The target was the bacterial large ribosomal subunit protein uL22, with the sequence: MGQLRIKDKSQRDGYKPNQSIAILRYAHISPLKARLVLREIQGKDVGDALYLLAVIPKKAARIAEKVLKSVIANAEQKGLDLDRLYIKKAVADDGPILKKWIPRAHGRATMVRKRLSHITIVLEEKPEGKEEE

The starting design was a 74-residue helical minibinder: HMSFEEVARESEEALREAARLAPLGPDFKFAYIALSMLLRKMLATGSREDFEKIAEMLGVVQRRIAEFEREMAQ

Modelled complex:
Amino acid sequence: MGQLRIKDKSQRDGYKPNQSIAILRYAHISPLKARLVLREIQGKDVGDALYLLAVIPKKAARIAEKVLKSVIANAEQKGLDLDRLYIKKAVADDGPILKKWIPRAHGRATMVRKRLSHITIVLEEKPEGKEEE
Amino acid sequence: HMSFEEVARESEEALREAARLAPLGPDFKFAYIALSMLLRKMLATGSREDFEKIAEMLGVVQRRIAEFEREMAQ
């Protein structure tokens, strides 16, 4: 699969010097289910986000947790301070639809649609010394 | 029914263990990050909400450690 394209302009969301990004494409979870979980971590610091995803008993939370761990690792590689990192952006975009046939009674089958998701998490480093409630 | 001081003490022990286990698996590194940040908040705010978050996360981390140690004992 193709890699995330590196852009020349450092002002793009997720690529600013104080930001880190991770994208999981083709996740096997509907965008609606993903968004319900992602909205819970939007704006949280990384500690609260890791806590929330660890305790939510949903498949979408396990998937989002993987993306969060990746973006934290990317932030570490950039030298960002984990104590000042928060979820700037946590979104799910519509991916392709997979069509699946489910067997039914009397030799019939029903087609169901399973829309995949592209999940993006962006972390941003708060200015040093800033206090929030 | 753990007290504030018991949760803090057990969290510090769990942090020590997660740090020791961090080279053995990435899940312990992230457990350390989450628990340490939550503990700092609880000590700073003293709120019941933060206390409950720590207690819940402590249980998660302790179960994870116990499961890992059981696997290594085979």

The site lay mostly on helices of the target, where Leu50, Tyr51, Ala54, Val55, Ile72 and Leu82 offered a largely nonpolar surface, accompanied by the charges of Asp45, Asp48, Lys69, Glu76 and Asp83. The binder met it with its second and third helices. All structures and outcomes here were computed, and none was tested by experiment. Each step made one or two substitutions in the incumbent, the best design up to that point.

The first step put arginine in place of Ala34, which rested against the target's Leu50. Computed binding went down sharply, and the starting design was retained. The variant could not be placed reliably on the target, probably because a long, charged side chain did not fit where a methyl group had met a leucine.

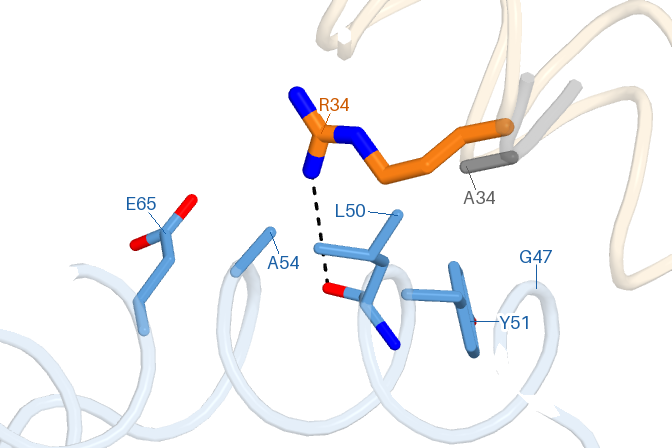
Arginine (orange) in place of Ala34 (gray), with target residues including Leu50, Tyr51 and Ala54 in blue. The close-ups each come from a single predicted structure, whose polar contacts are dashed; the text goes by what most predictions agree on, which may be fewer bonds.

Next came phenylalanine in place of Leu38, a neighbour of the target's Tyr51. Predicted affinity was far lower, and the substitution was dropped. No dependable binding geometry emerged, suggesting that the rigid ring needed more room than the leucine had occupied.

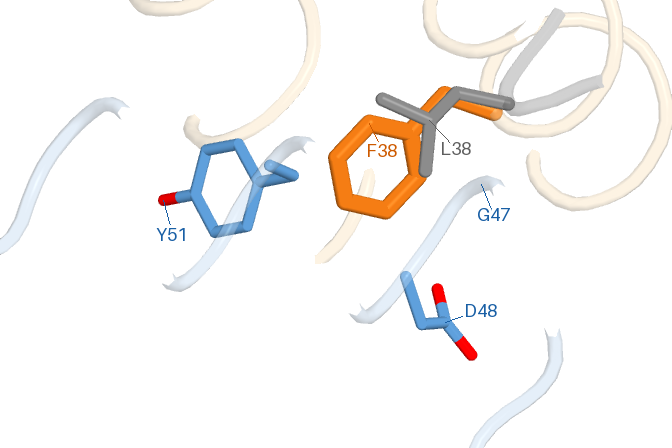
Phenylalanine in place of Leu38, beside target Gly47, Asp48 and Tyr51.

Histidine was then tried in place of Glu56, which hydrogen-bonded to the target's Tyr51 and lay against both that residue and Val55. Computed binding hardly moved, so the incumbent stood. Histidine kept the packing without the hydrogen bond, which implied that the bond was dispensable.

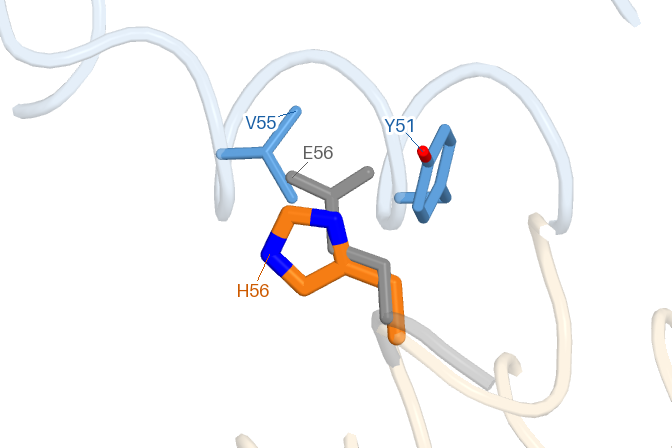
Histidine in place of Glu56, with target Tyr51 and Val55.

The fourth step combined tyrosine in place of Phe30 with leucine in place of Ala31. The phenylalanine touched the target's Leu50, Lys69 and Ile72, whereas the alanine had no lasting contact. The modelled interface improved, and this design became the incumbent. Tyrosine preserved the ring's contacts and added a hydrogen bond to the backbone of Lys69, while Leu31 stayed out of the interface. Elsewhere, binder Met37 lost touch with target Asp45, and binder Arg64 approached the like-charged target Arg62. The new hydrogen bond was a plausible source of the gain, but the leucine's share could not be separated.

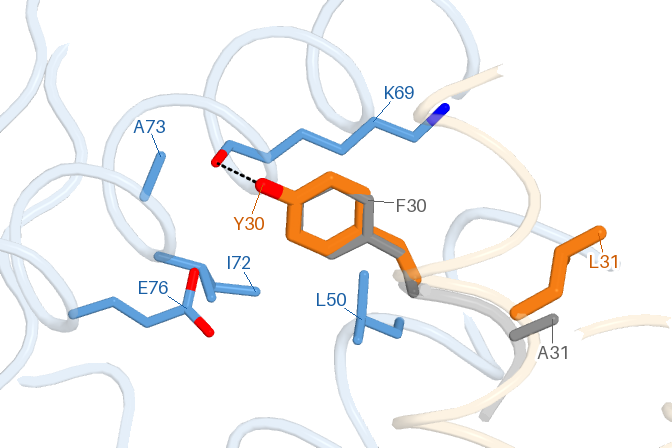
Tyrosine in place of Phe30 and leucine in place of Ala31, with target residues including Leu50, Lys69 and Ile72.

Lysine in place of Tyr30 followed, exchanging the ring that made those contacts for a flexible, charged chain. Predicted affinity was lower, and tyrosine stayed. The binder adopted a different pose, in which the lysine found no steady partner. Lost aromatic packing was a likely cause, perhaps compounded by repulsion from the target's Lys69.

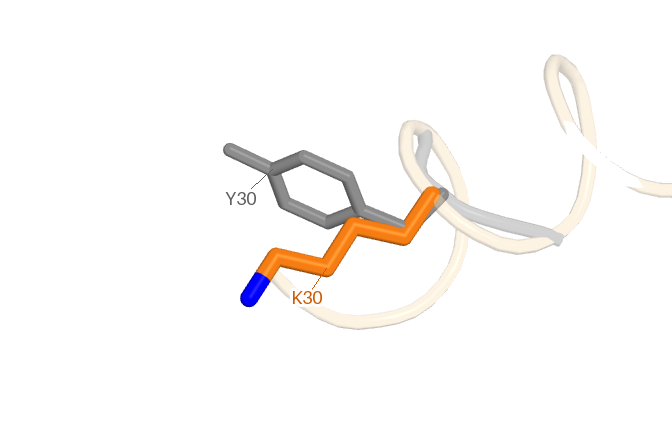
Lysine in place of Tyr30, with the previous binder superimposed on the variant's pose.

The sixth step introduced leucine in place of Lys53 and aspartate in place of Glu56. Both old residues touched the target's Tyr51; the lysine also formed a salt bridge with its Asp48, and the glutamate reached its Val55. The modelled interface deteriorated badly, and neither substitution was kept. The contacts with Tyr51 survived, hydrogen bond included, but the salt bridge and the Val55 contact disappeared, and binder Met57 parted from target Ala54. The missing charge, the shorter reach or both could have been responsible.

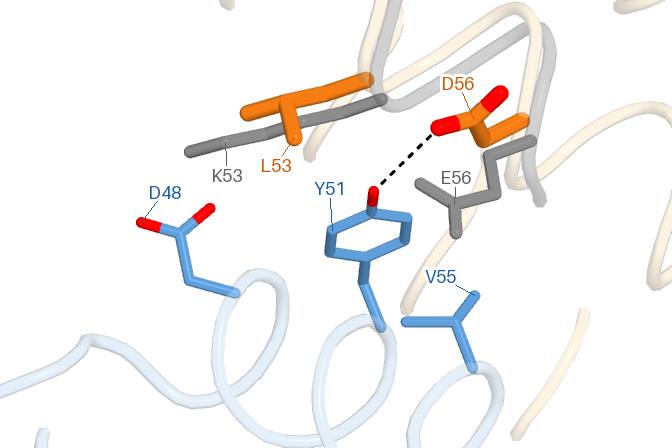
Leucine in place of Lys53 and aspartate in place of Glu56, with target Asp48, Tyr51 and Val55.

Valine in place of Tyr30 was paired with histidine in place of Arg64. The tyrosine lay against the target's Leu50, Lys69 and Ile72, and the arginine formed a salt bridge with its Glu65, close to its Arg62 and Lys69. Computed binding went down steeply, leaving the incumbent unchanged. No trustworthy pose was found. A need for a ring at position 30 would have matched the earlier lysine result, although the histidine may also have mattered.

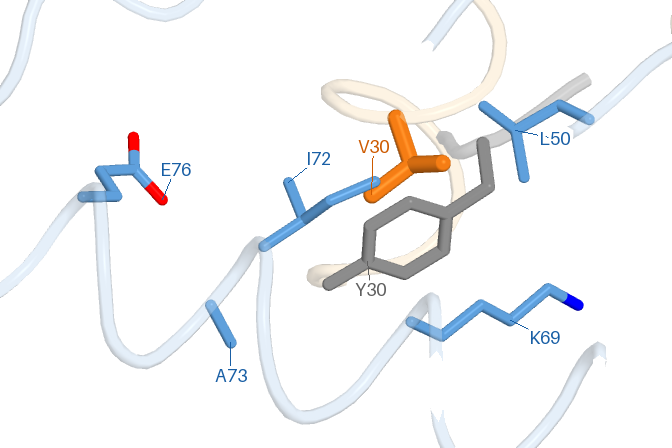
Valine in place of Tyr30, with target residues including Leu50, Lys69 and Ile72.

The eighth step placed serine at the position of Met37, which covered the target's Val46 and Gly47, and isoleucine in place of Met57, which touched its Tyr51 and Ala54. Predicted affinity was much lower, and the pair was discarded. Serine only grazed target Asp45 and Gly47, and isoleucine held Tyr51 but not Ala54. One or both methionines apparently supplied a useful reach.

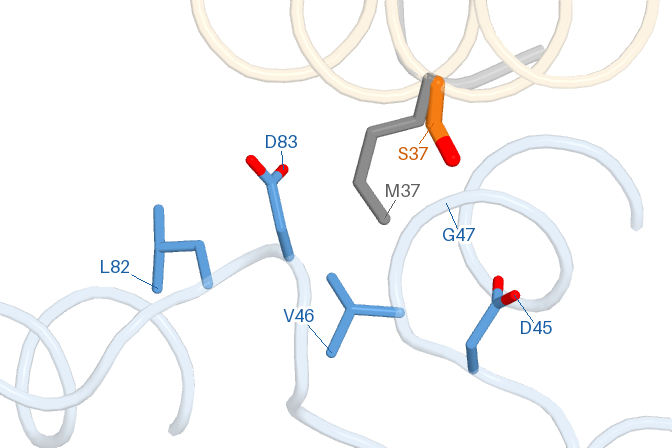
Serine in place of Met37, with target residues including Asp45, Val46 and Gly47.

Glutamate was next put in place of Pro26, which sat at the start of the second helix without steadily touching the target. Computed binding went up, and the substitution was carried forward. The glutamate made no lasting contact either, so contacts did not explain the gain. One possibility was that the negative charge suited the helix's amino-terminal end.

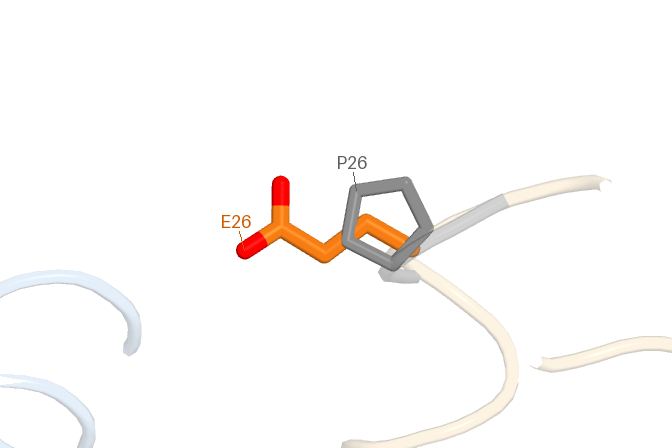
Glutamate in place of Pro26, with no target residue near enough to draw.

The tenth step brought valine in place of Ala34, against the target's Leu50, and leucine in place of Arg64, the partner of its Glu65. The modelled interface deteriorated severely, and the incumbent remained. The variant had no well-defined position on the target. Crowding by the branched valine would have been consistent with the result for arginine at 34, but the removal of Arg64 confounded that reading.

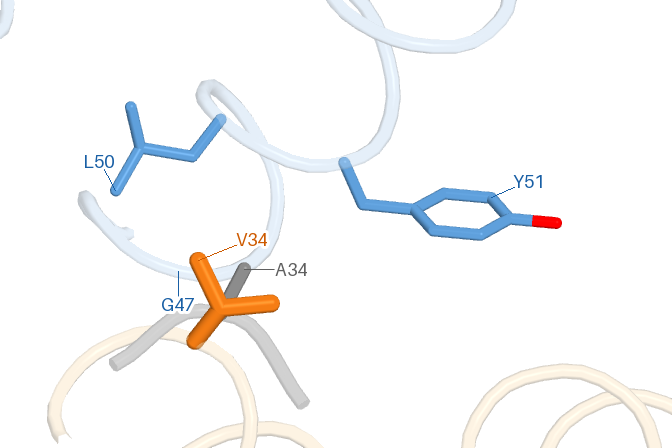
Valine in place of Ala34, with target Gly47, Leu50 and Tyr51.

Aspartate in place of Gly25, in a loop, came together with valine in place of Ile54, in the third helix. Neither old residue had a persistent target contact. Predicted affinity was higher, and both substitutions entered the incumbent. The new residues also stayed clear of the target, while binder Arg64 lost both its salt bridge to target Glu65 and its proximity to Arg62 and Lys69. Reduced repulsion or a subtle adjustment of the fold might have helped, but the contacts gave no clear answer.

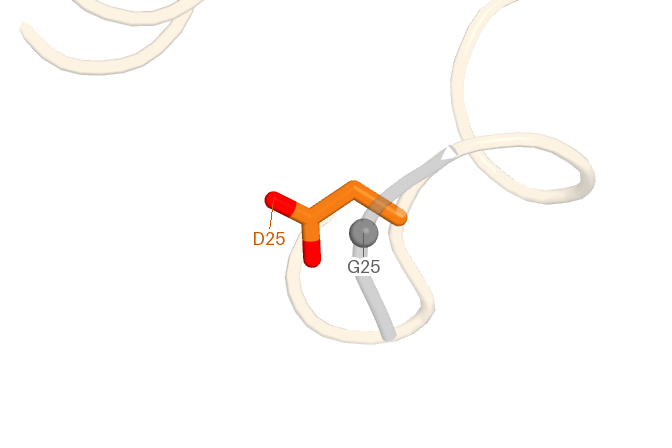
Aspartate in place of Gly25, with no target residue close enough to show.

The twelfth step tried tyrosine in place of Leu38, beside the target's Tyr51. Computed binding went down by a wide margin, so leucine was kept. As with phenylalanine, no credible complex was predicted, strengthening the inference that an aromatic ring was too bulky here.

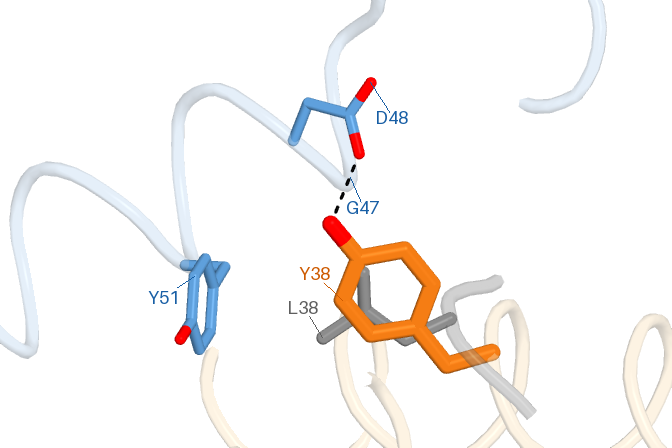
Tyrosine in place of Leu38, with target Gly47, Asp48 and Tyr51.

Isoleucine in place of Leu38 was then combined with arginine in place of Glu56, altering two residues that touched the target's Tyr51. Predicted affinity was essentially unchanged, and the incumbent was not replaced. Isoleucine still met Tyr51, and arginine lay against Tyr51 and Val55 without the hydrogen bond. Unless opposing effects cancelled, position 38 accepted an aliphatic residue of equal size, and position 56 depended more on reach than on charge.

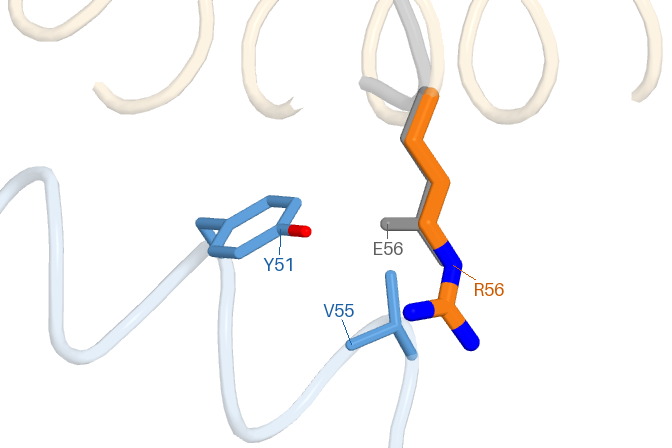
Arginine in place of Glu56, with target Tyr51 and Val55.

The fourteenth step put aspartate in place of Lys29 and methionine in place of Lys53. These lysines formed salt bridges with the target's Glu76 and Asp48, respectively. The modelled interface deteriorated greatly, and both lysines were retained. In the variant both bridges were gone: aspartate merely brushed target Lys69, and methionine kept only the packing against Tyr51. Target Lys69 switched its salt bridge from binder Asp27 to Glu26. Binder Tyr30 moved its hydrogen bond to the backbone of target Leu50, losing Ile72 and touching Glu65. Removing positive charges opposite acidic residues had probably unsettled the wider interface.

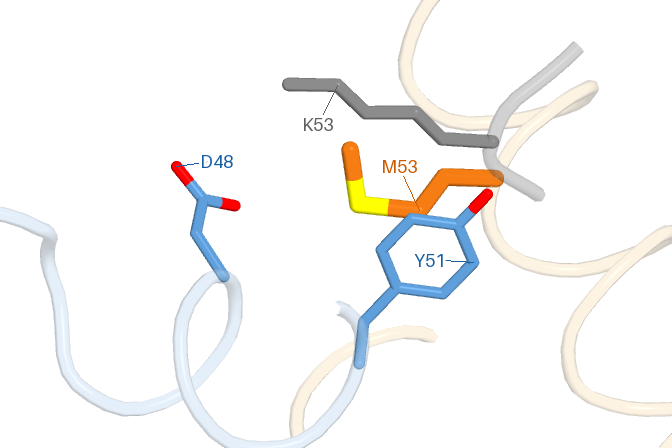
Methionine in place of Lys53, with target Asp48 and Tyr51.

Glutamine in place of Lys29, the partner of the target's Glu76, was accompanied by valine in place of Ala34, next to its Leu50. Predicted affinity was far lower, and the variant was set aside. No convincing pose remained. Valine at 34 had now appeared in two such results, which pointed to crowding, though the lost charge could have contributed.

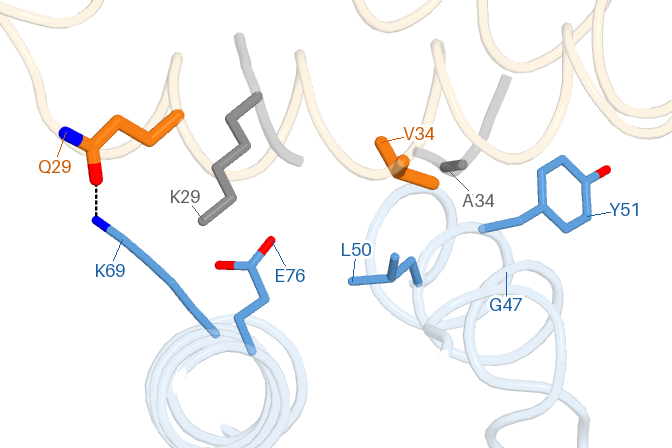
Glutamine in place of Lys29 and valine in place of Ala34, with target residues including Leu50, Tyr51 and Glu76.

The sixteenth step introduced leucine in place of Arg48 and lysine in place of Ala55, two residues of the binder's third helix with no steady target contact. Computed binding stayed about level, and the incumbent held. Neither replacement engaged the target, which presumably accounted for the indifference.

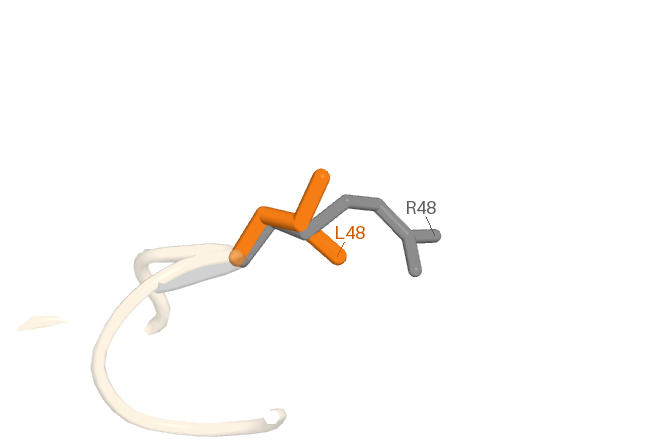
Leucine in place of Arg48, with no target residue within drawing range.

The best design overall was the one from the eleventh step, carrying Asp25, Glu26, Tyr30, Leu31 and Val54, and its predicted affinity was far higher than at the start. Its sequence was: HMSFEEVARESEEALREAARLAPLDEDFKYLYIALSMLLRKMLATGSREDFEKVAEMLGVVQRRIAEFEREMAQ

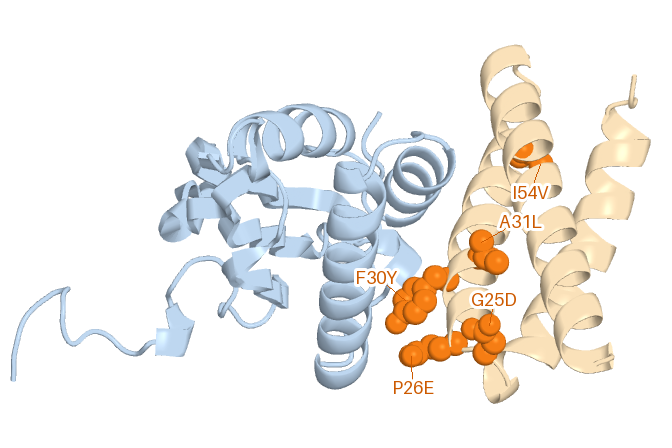
The final complex, with the target pale blue, the binder pale orange and the side chains that differ from the start as orange spheres.

In this confidently modelled complex, the predictions favored closely fitted nonpolar packing supported by complementary charges. On the binder's second helix they favored an aromatic ring at 30, where tyrosine touched target Lys69 and Ile72 and hydrogen-bonded to the Lys69 backbone. They also favored alanine at 34 against target Leu50, and a leucine-sized aliphatic residue at 38 against target Tyr51. Binder Ile33, never varied, covered target Leu50 and Leu82. Methionines at 37 and 57 completed the packing, along with a residue at 56 long enough to reach target Val55. Among the charges, binder Lys29 and Lys53 paired with target Glu76 and Asp48. The unvaried binder residues Asp27, Arg40 and Lys41 bridged to the target's Lys69, its Asp83, and its Asp45 and Asp48, respectively.

The predictions disfavored enlarging position 34, putting a ring at 38 and removing the ring at 30. On the evidence of paired substitutions only, they also disfavored shortening the two methionines or giving up the positive charges at 29 and 53. With those features intact, they left room for gains just outside the interface, such as those that accompanied acidic residues near the start of the second helix.